Biochemist: The target is the Anaphase-promoting complex subunit 4 WD40 domain-containing protein, with this sequence: MTERFEKTAKMKLVDNVVKSFKVAKIFRQNTNKINCIDFSPDGMNIVSSSEDDQIVIYDCEKGCQVRTINSKKYGVELILFTHAKNTAIHSSTKIDDTIRYLSLHDNKYIRYFPGHTKKVVTLSMAPTDDLFLSGSMDKSLRLWDIRSPNCHGLMHLSGRPVAAFDPEGLIFAAGINSEVIKLKGM

The starting minibinder is: MDEDEIEIRVRQDGDKVRISAYRGDELLAEITLPSDARLIKFHAIGNIVRVAALSANTITLAAFRFSKS

The two are predicted to dock like this:
Amino acid sequence: MTERFEKTAKMKLVDNVVKSFKVAKIFRQNTNKINCIDFSPDGMNIVSSSEDDQIVIYDCEKGCQVRTINSKKYGVELILFTHAKNTAIHSSTKIDDTIRYLSLHDNKYIRYFPGHTKKVVTLSMAPTDDLFLSGSMDKSLRLWDIRSPNCHGLMHLSGRPVAAFDPEGLIFAAGINSEVIKLKGM
Amino acid sequence: MDEDEIEIRVRQDGDKVRISAYRGDELLAEITLPSDARLIKFHAIGNIVRVAALSANTITLAAFRFSKS
């Protein structure tokens, strides 16, 4: 069995560091598979998407669902919070493969990011910028600026893409079928 | 020079997914997630690191809480 990856979070501490580590809450959906989750920038909320085309927002402190939004027209699979309050970008499963920018406050679409011609399989928000990466089964990786519907950059890949930004947002890494990693400076 | 940083690591160990806190090479704490956990997300603010993991129709939310003493 191959060891995969490590994701790390670092804190500067002095002594006897860990006081507790426990499962705080389990959220269950009753009928449909959850496709994706993401934390809000302040860590207080989780957004989820499910196969019945629901987007659900959870309160991490209260341990409850606070909002449900239906995307019946476009569907939803991947979803991420943006850096702006109460907004998210999501991949679509109906009509086309456009990535859509949604206001979670009033359930209105702010902007569309057309270009992909097959299923979007990876979506990554830059840590400090209004940039995001998307990878699709159309064998492309696209870099977007959330303020513009036009793609900032395009990279053709030989297979299924995976992409992530570094913590500073200066470079990103793209994987191909979990075996090849390319680094790209910005 | 003493390293004060704590690393939170995700590791697949056979059929188990483990989340561990380390200081250097010292394991401080560890939990095991459901065996089908995926899409593991982290968020750190202040003295709390939250971890969310997706299993089928379930979201497991866990937290590492740190304090200085």

Structural biologist: However plausible they look, these structures and binding effects are computed, not measured.

Biochemist: What does I8L/N57S do?

Structural biologist: Computed binding stays about level, so the starting design remains the parent. Leu8 keeps its backbone pairing with target Ala9, but its side chain moves from there to Met11. Ser57 stops packing against target Gln29 while preserving the hydrogen bonds to its backbone, which may be what matters.

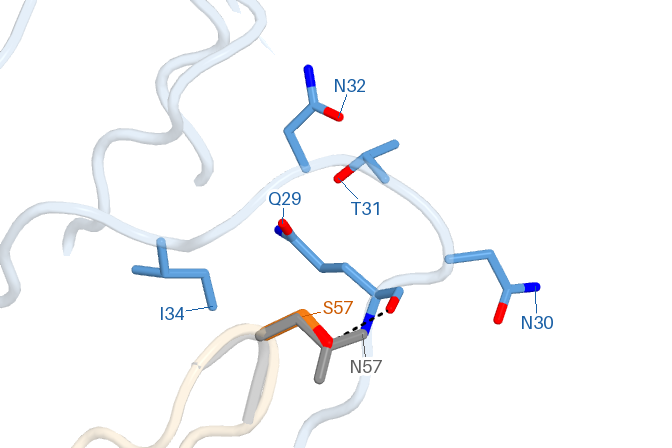
N57S near target Gln29 and Ile34, with the old side chain gray, the new one orange and target residues blue. Only one of the repeated predictions is pictured each time, with dashes for its possible hydrogen bonds; a bond that most other predictions lack is treated as absent in the text.

Biochemist: And E5L?

Structural biologist: The predicted effect is neutral, and it isn't kept. Binder Glu5 forms a salt bridge with target Lys10, whereas leucine rests against Lys10 and Met11. Hydrophobic contact perhaps offsets the lost charge pair.

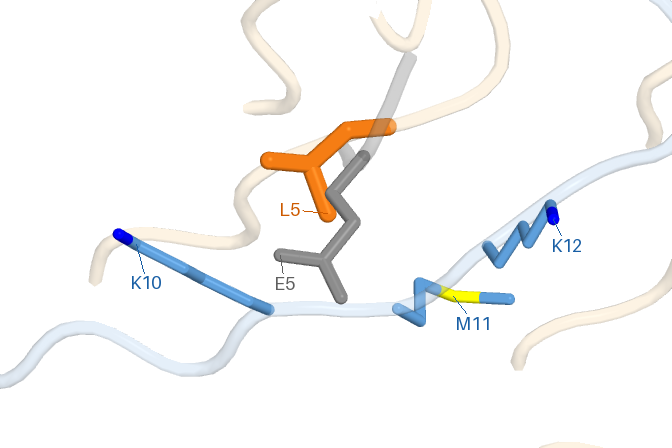
E5L beside target Lys10 and Met11.

Biochemist: How about V49I?

Structural biologist: It scores alongside the parent, which stays. Both side chains lie against target Met11, and the extra carbon finds no new partner.

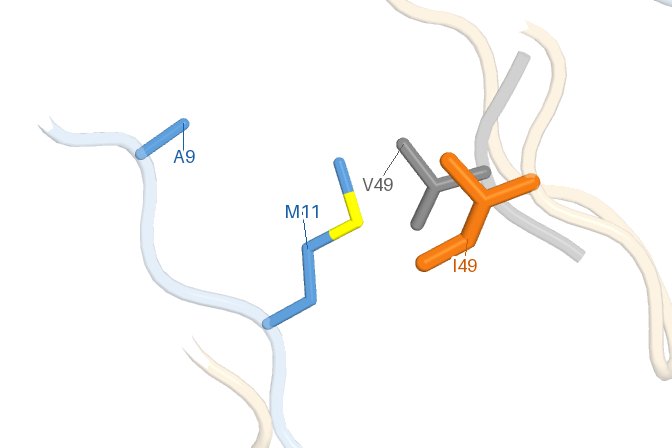
V49I with target Ala9 and Met11.

Biochemist: What happens with D4N/E26R/N57P?

Structural biologist: That design is predicted to bind worse. Asn4 loses the backbone hydrogen bond to target Leu13, and binder position 26 has no stable contact either way. Pro57, lacking an amide hydrogen, gives up the bonds to target Gln29, and neighboring Ala56 releases target Ile34. Either loss of backbone pairing could be responsible.

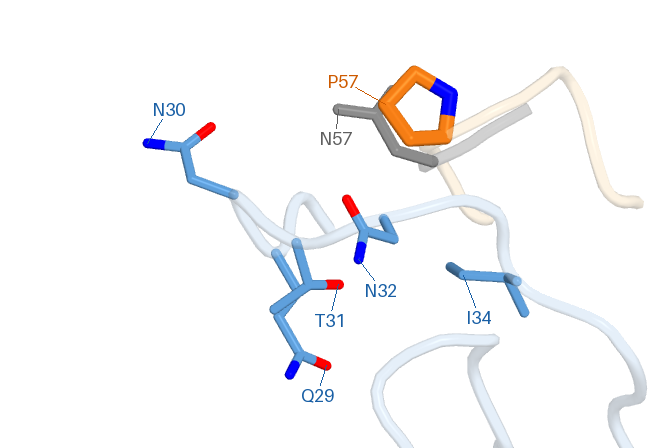
N57P near target Gln29, Asn32 and Ile34.

Biochemist: What about L61V?

Structural biologist: The prediction hardly moves, so leucine stays. Valine retains the backbone bonds to target Ala24 and Lys25 and still touches Phe27, but no longer reaches Phe39 or Cys60. That reach seems dispensable.

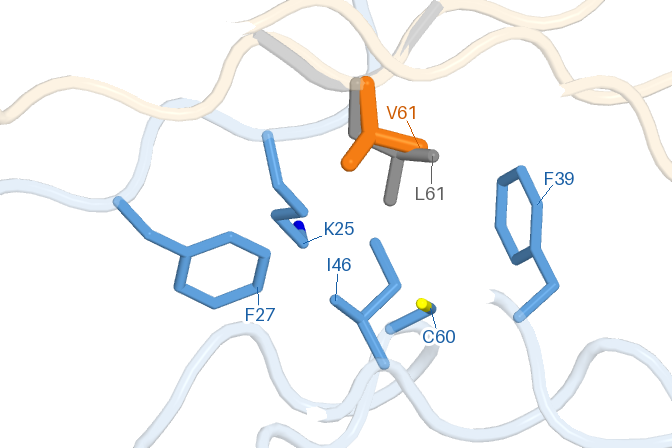
L61V among target Phe27, Phe39 and Cys60.

Biochemist: And R23N/K41Y/F64M?

Structural biologist: It ties with the parent in the prediction and isn't adopted. Tyr41 covers target Ile37 and Phe39 as lysine does, without the salt bridge to Asp38. Met64 keeps phenylalanine's contact with target Phe21 and adds Val18, while binder position 23 goes from marginal contact to nothing steady.

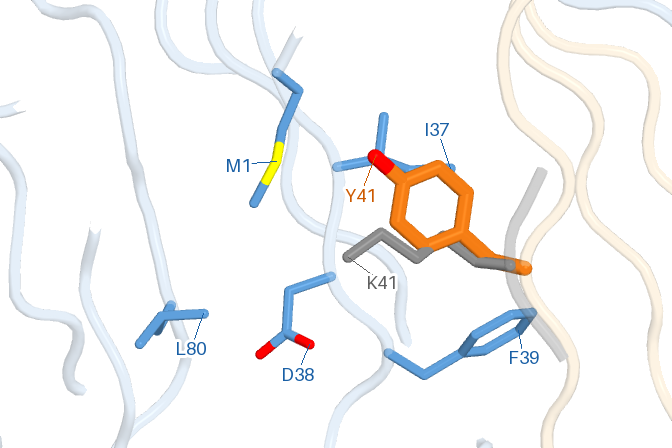
K41Y beside target Ile37, Asp38 and Phe39.

Biochemist: How does H43M/I59R fare?

Structural biologist: Computed binding goes down sharply, with no reliable placement of the binder. The parent's His43 hydrogen-bonds to the backbone of target Pro41 and Gly43, which methionine's side chain cannot mimic. Its Ile59 nestles among target Phe27, Ile34, Ile37 and Tyr58, an unwelcoming place for a charge. Either edit could explain it.

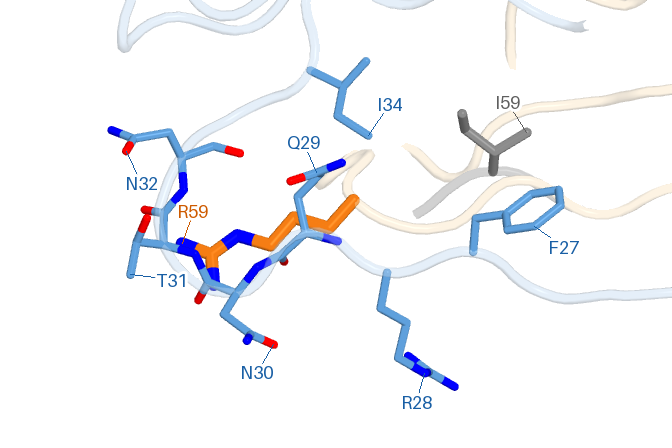
I59R overlaid on the parent's pose, near target Phe27 and Ile34.

Biochemist: What does L39N/L61N/F66Y give?

Structural biologist: It is predicted to bind better and becomes the parent, in a shifted pose. Where leucine only grazes the target, Asn39 packs against Cys36 and Ile37 and hydrogen-bonds to the Ile37 backbone. Asn61 exchanges target Phe27 and Phe39 for Ile46, keeping Cys60, and Tyr66 loses phenylalanine's contacts with target Met11, Leu13 and Val17. The new hydrogen bond is an appealing explanation, but no edit is isolated.

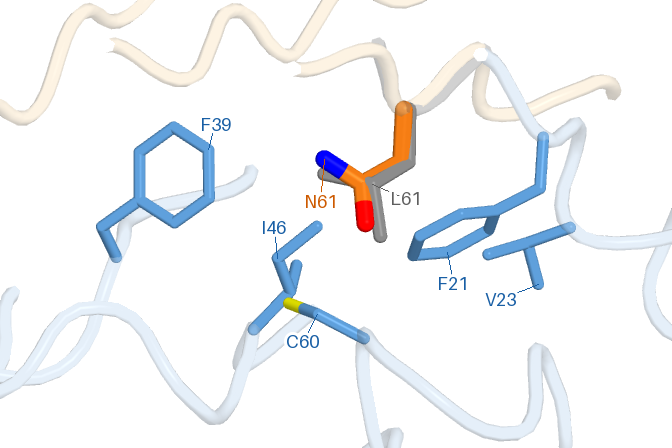
L61N near target Phe39, Ile46 and Cys60, with the old binder overlaid on the new pose.

Biochemist: And F42Y/N57K/K68N?

Structural biologist: This one comes out behind in the prediction, and the pose moves. The parent's Asn57 bonds to the backbone of target Asn32 and Ile34, while lysine merely leans on Asn32. Binder positions 42 and 68 make little contact before or after, so those lost bonds are the likeliest cause.

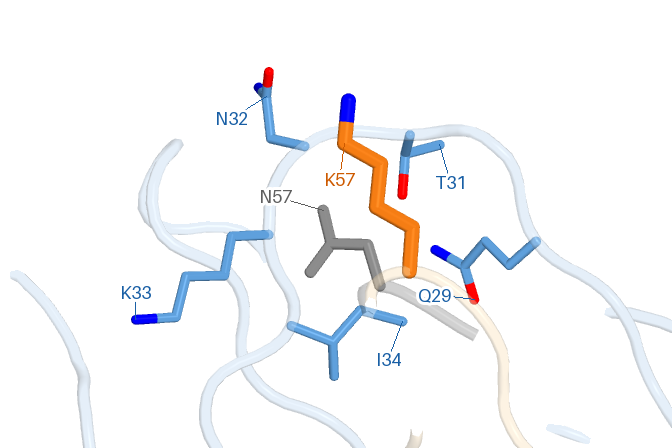
N57K near target Asn32 and Ile34, with the old binder overlaid on the new pose.

Biochemist: What about I59V/A63I?

Structural biologist: The predicted effect is negative. In a shifted pose, Val59 gains target Phe27 and Ile46 but loses Ile34, as does binder Asn57. Ile63, unlike the peripheral alanine, engages target Lys22 and Ala24. Releasing Ile34 may outweigh these gains, though the contacts don't settle it.

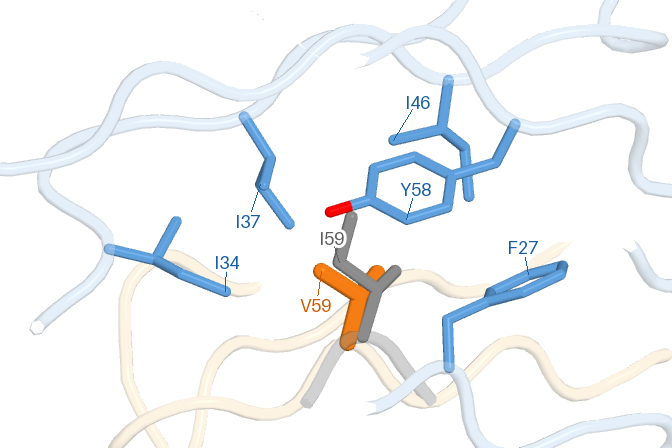
I59V among target Phe27, Ile34 and Ile37, with the old binder overlaid on the new pose.

Biochemist: And I31E?

Structural biologist: It scores below the parent. Binder Ile31 has no steady target contact here, while glutamate lands against target Phe21 and Val23, poor company for a carboxylate. The pose also shifts, costing binder Arg38 and Asn57 their bonds to the backbone of target Asn35 and Ile34.

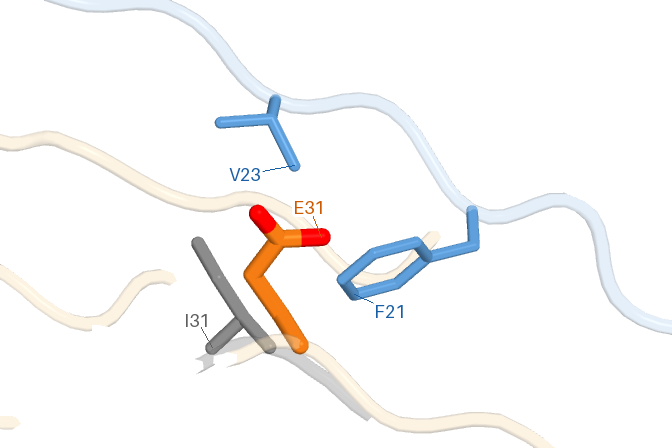
I31E beside target Phe21 and Val23, with the old binder overlaid on the new pose.

Biochemist: What does L54A do?

Structural biologist: Computed binding goes up, making this the parent. Leucine touches target Ile34, Cys36 and Ile37, and alanine only Ile34. The smaller side chain seems to let the binder resettle: Asn39, Ala56 and Asn57 gain bonds to the backbone of target Asn35, Ile34 and Asn30, respectively, replacing those from Arg38 to Asn35 and Asn57 to Ile34.

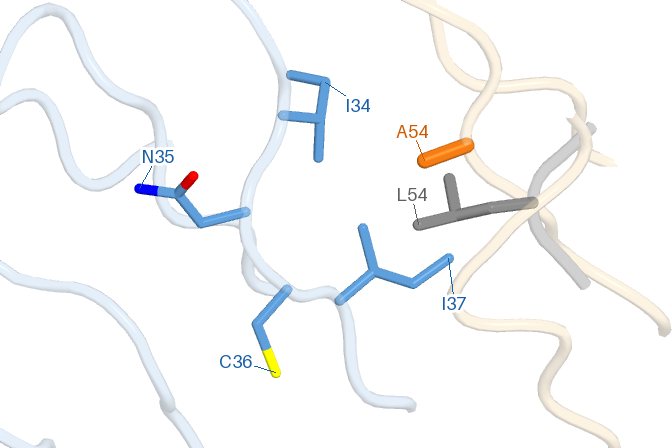
L54A with target Ile34, Cys36 and Ile37.

Biochemist: How about E30N/V51H/T58Y?

Structural biologist: It falls far behind in the prediction, without a dependable pose. In the parent, Glu30 brushes target Ser20 and Phe21, Val51 packs against Phe21, and Thr58 against target Arg28. The bulkier histidine or tyrosine may not fit, but that is conjecture.

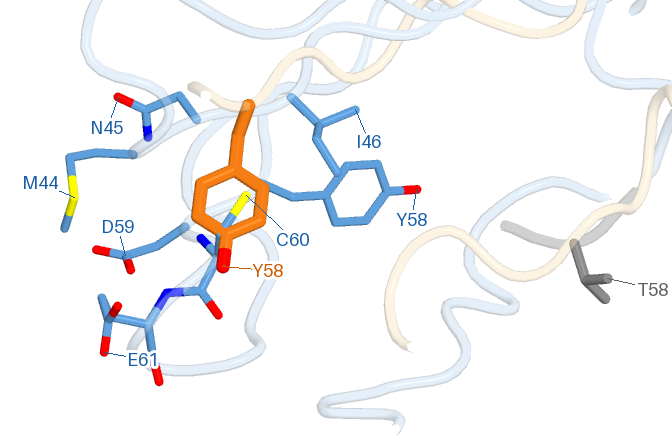
T58Y overlaid on the parent's pose, with target Ile46, Tyr58 and Cys60.

Biochemist: And A63D/Y66F?

Structural biologist: It comes out ahead in the prediction and takes over as parent. Tyr66 only skims target Val18, whereas the restored phenylalanine settles against Leu13 and Val17, a hydrophobic patch that may disfavor a hydroxyl. Asp63 loses alanine's backbone bond to target Lys22, and binder Ile45 gains contact with target Gly43 and Met44. Phe66 is the more plausible contributor, though the edits aren't separated.

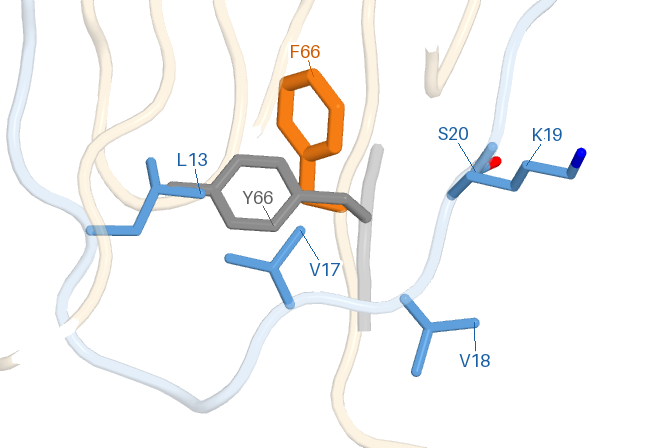
Y66F near target Leu13, Val17 and Val18, with the old binder overlaid on the new pose.

Biochemist: What happens with I45L/G46W?

Structural biologist: It is predicted to bind much worse, and its placement is uncertain. The parent's Ile45 sits against target Gly43 and Met44, and its Gly46 lies in a loop near target Met11 and Leu13. Tryptophan could crowd that site or distort the loop, though the leucine may contribute too.

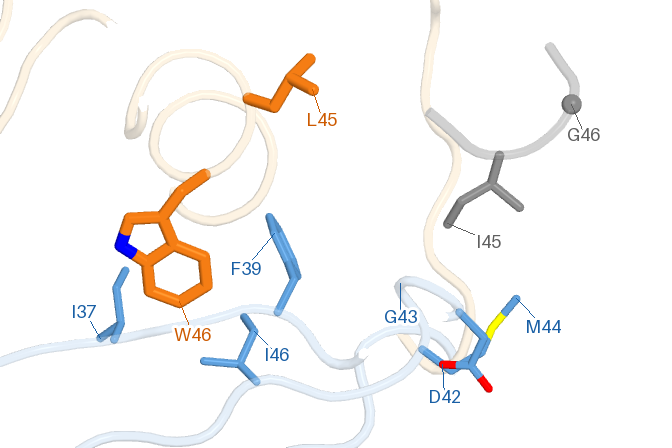
I45L/G46W overlaid on the parent's pose, with target Phe39, Gly43 and Met44.

Biochemist: And I31L/K41A?

Structural biologist: It scores far below the parent, with no trustworthy pose. Binder Ile31 lacks stable target contact, but Lys41 lies across target Ile37 and Phe39. Alanine would cover much less of them than lysine or tyrosine, although an effect of Leu31 on the binder's fold is also possible.

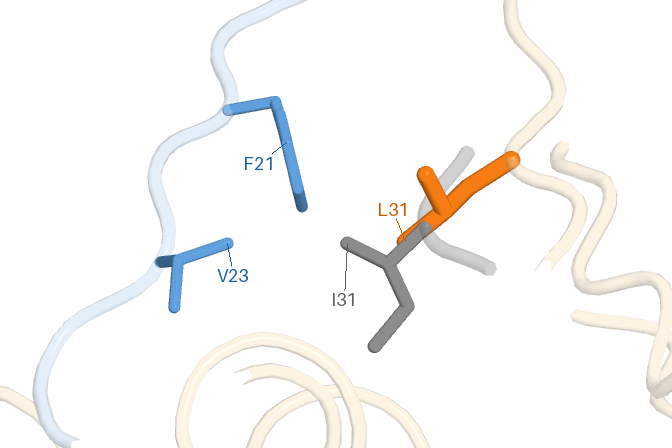
I31L overlaid on the parent's pose, near target Phe21 and Val23.

Biochemist: What about I8V/N61L?

Structural biologist: Computed binding is essentially unchanged, so the parent stands. Val8 keeps the backbone bond to target Ala9. Leu61 preserves the one to target Lys25 and still touches Cys60, trading Ile46 for Phe27 and Phe39. Asparagine therefore seems unnecessary there.

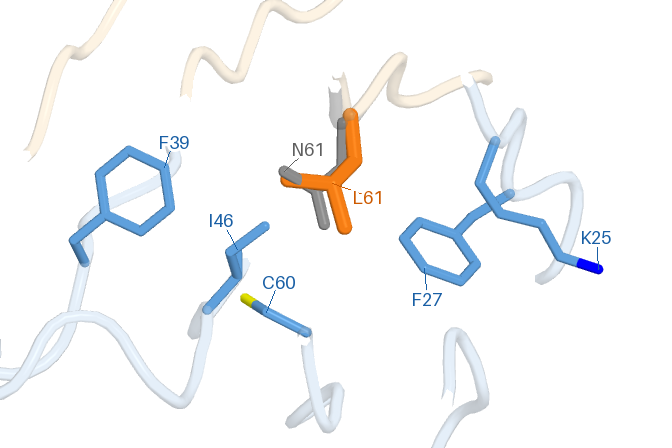
N61L among target Phe27, Phe39, Ile46 and Cys60.

Biochemist: Which design is best overall?

Structural biologist: The one carrying L39N/L54A/L61N/A63D, which has a confidently modelled interface and is predicted to bind far better than the start: MDEDEIEIRVRQDGDKVRISAYRGDELLAEITLPSDARNIKFHAIGNIVRVAAASANTITNADFRFSKS

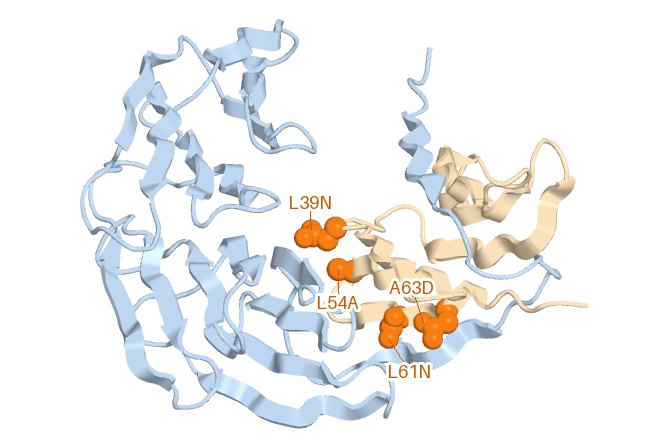
The final complex, with the target pale blue, the binder pale orange and side chains that differ from the start as orange spheres.

Biochemist: So what does this target want from a binder?

Structural biologist: The predictions favor backbone pairing supported by hydrophobic packing. Binder positions 6, 8, 56, 59 and 61 pair with the target's backbone, and 8 and 61 tolerate several side chains. Asn39, His43, Arg50 and Asn57 also hydrogen-bond to that backbone, with Arg50 adding a salt bridge to target Glu61. For packing, the favored binder has isoleucine at 59 among target Phe27, Ile34 and Ile37, a long or aromatic residue at 41 over Ile37 and Phe39, valine or isoleucine at 49 against Met11, and phenylalanine at 66 against Leu13 and Val17.

The best isolated predictions favor a small alanine at binder position 54 and disfavor glutamate at 31. Less certainly, since these edits come in groups, they argue against proline or lysine at 57, arginine at 59, alanine at 41, replacing His43, and added bulk at 46, 51 or 58.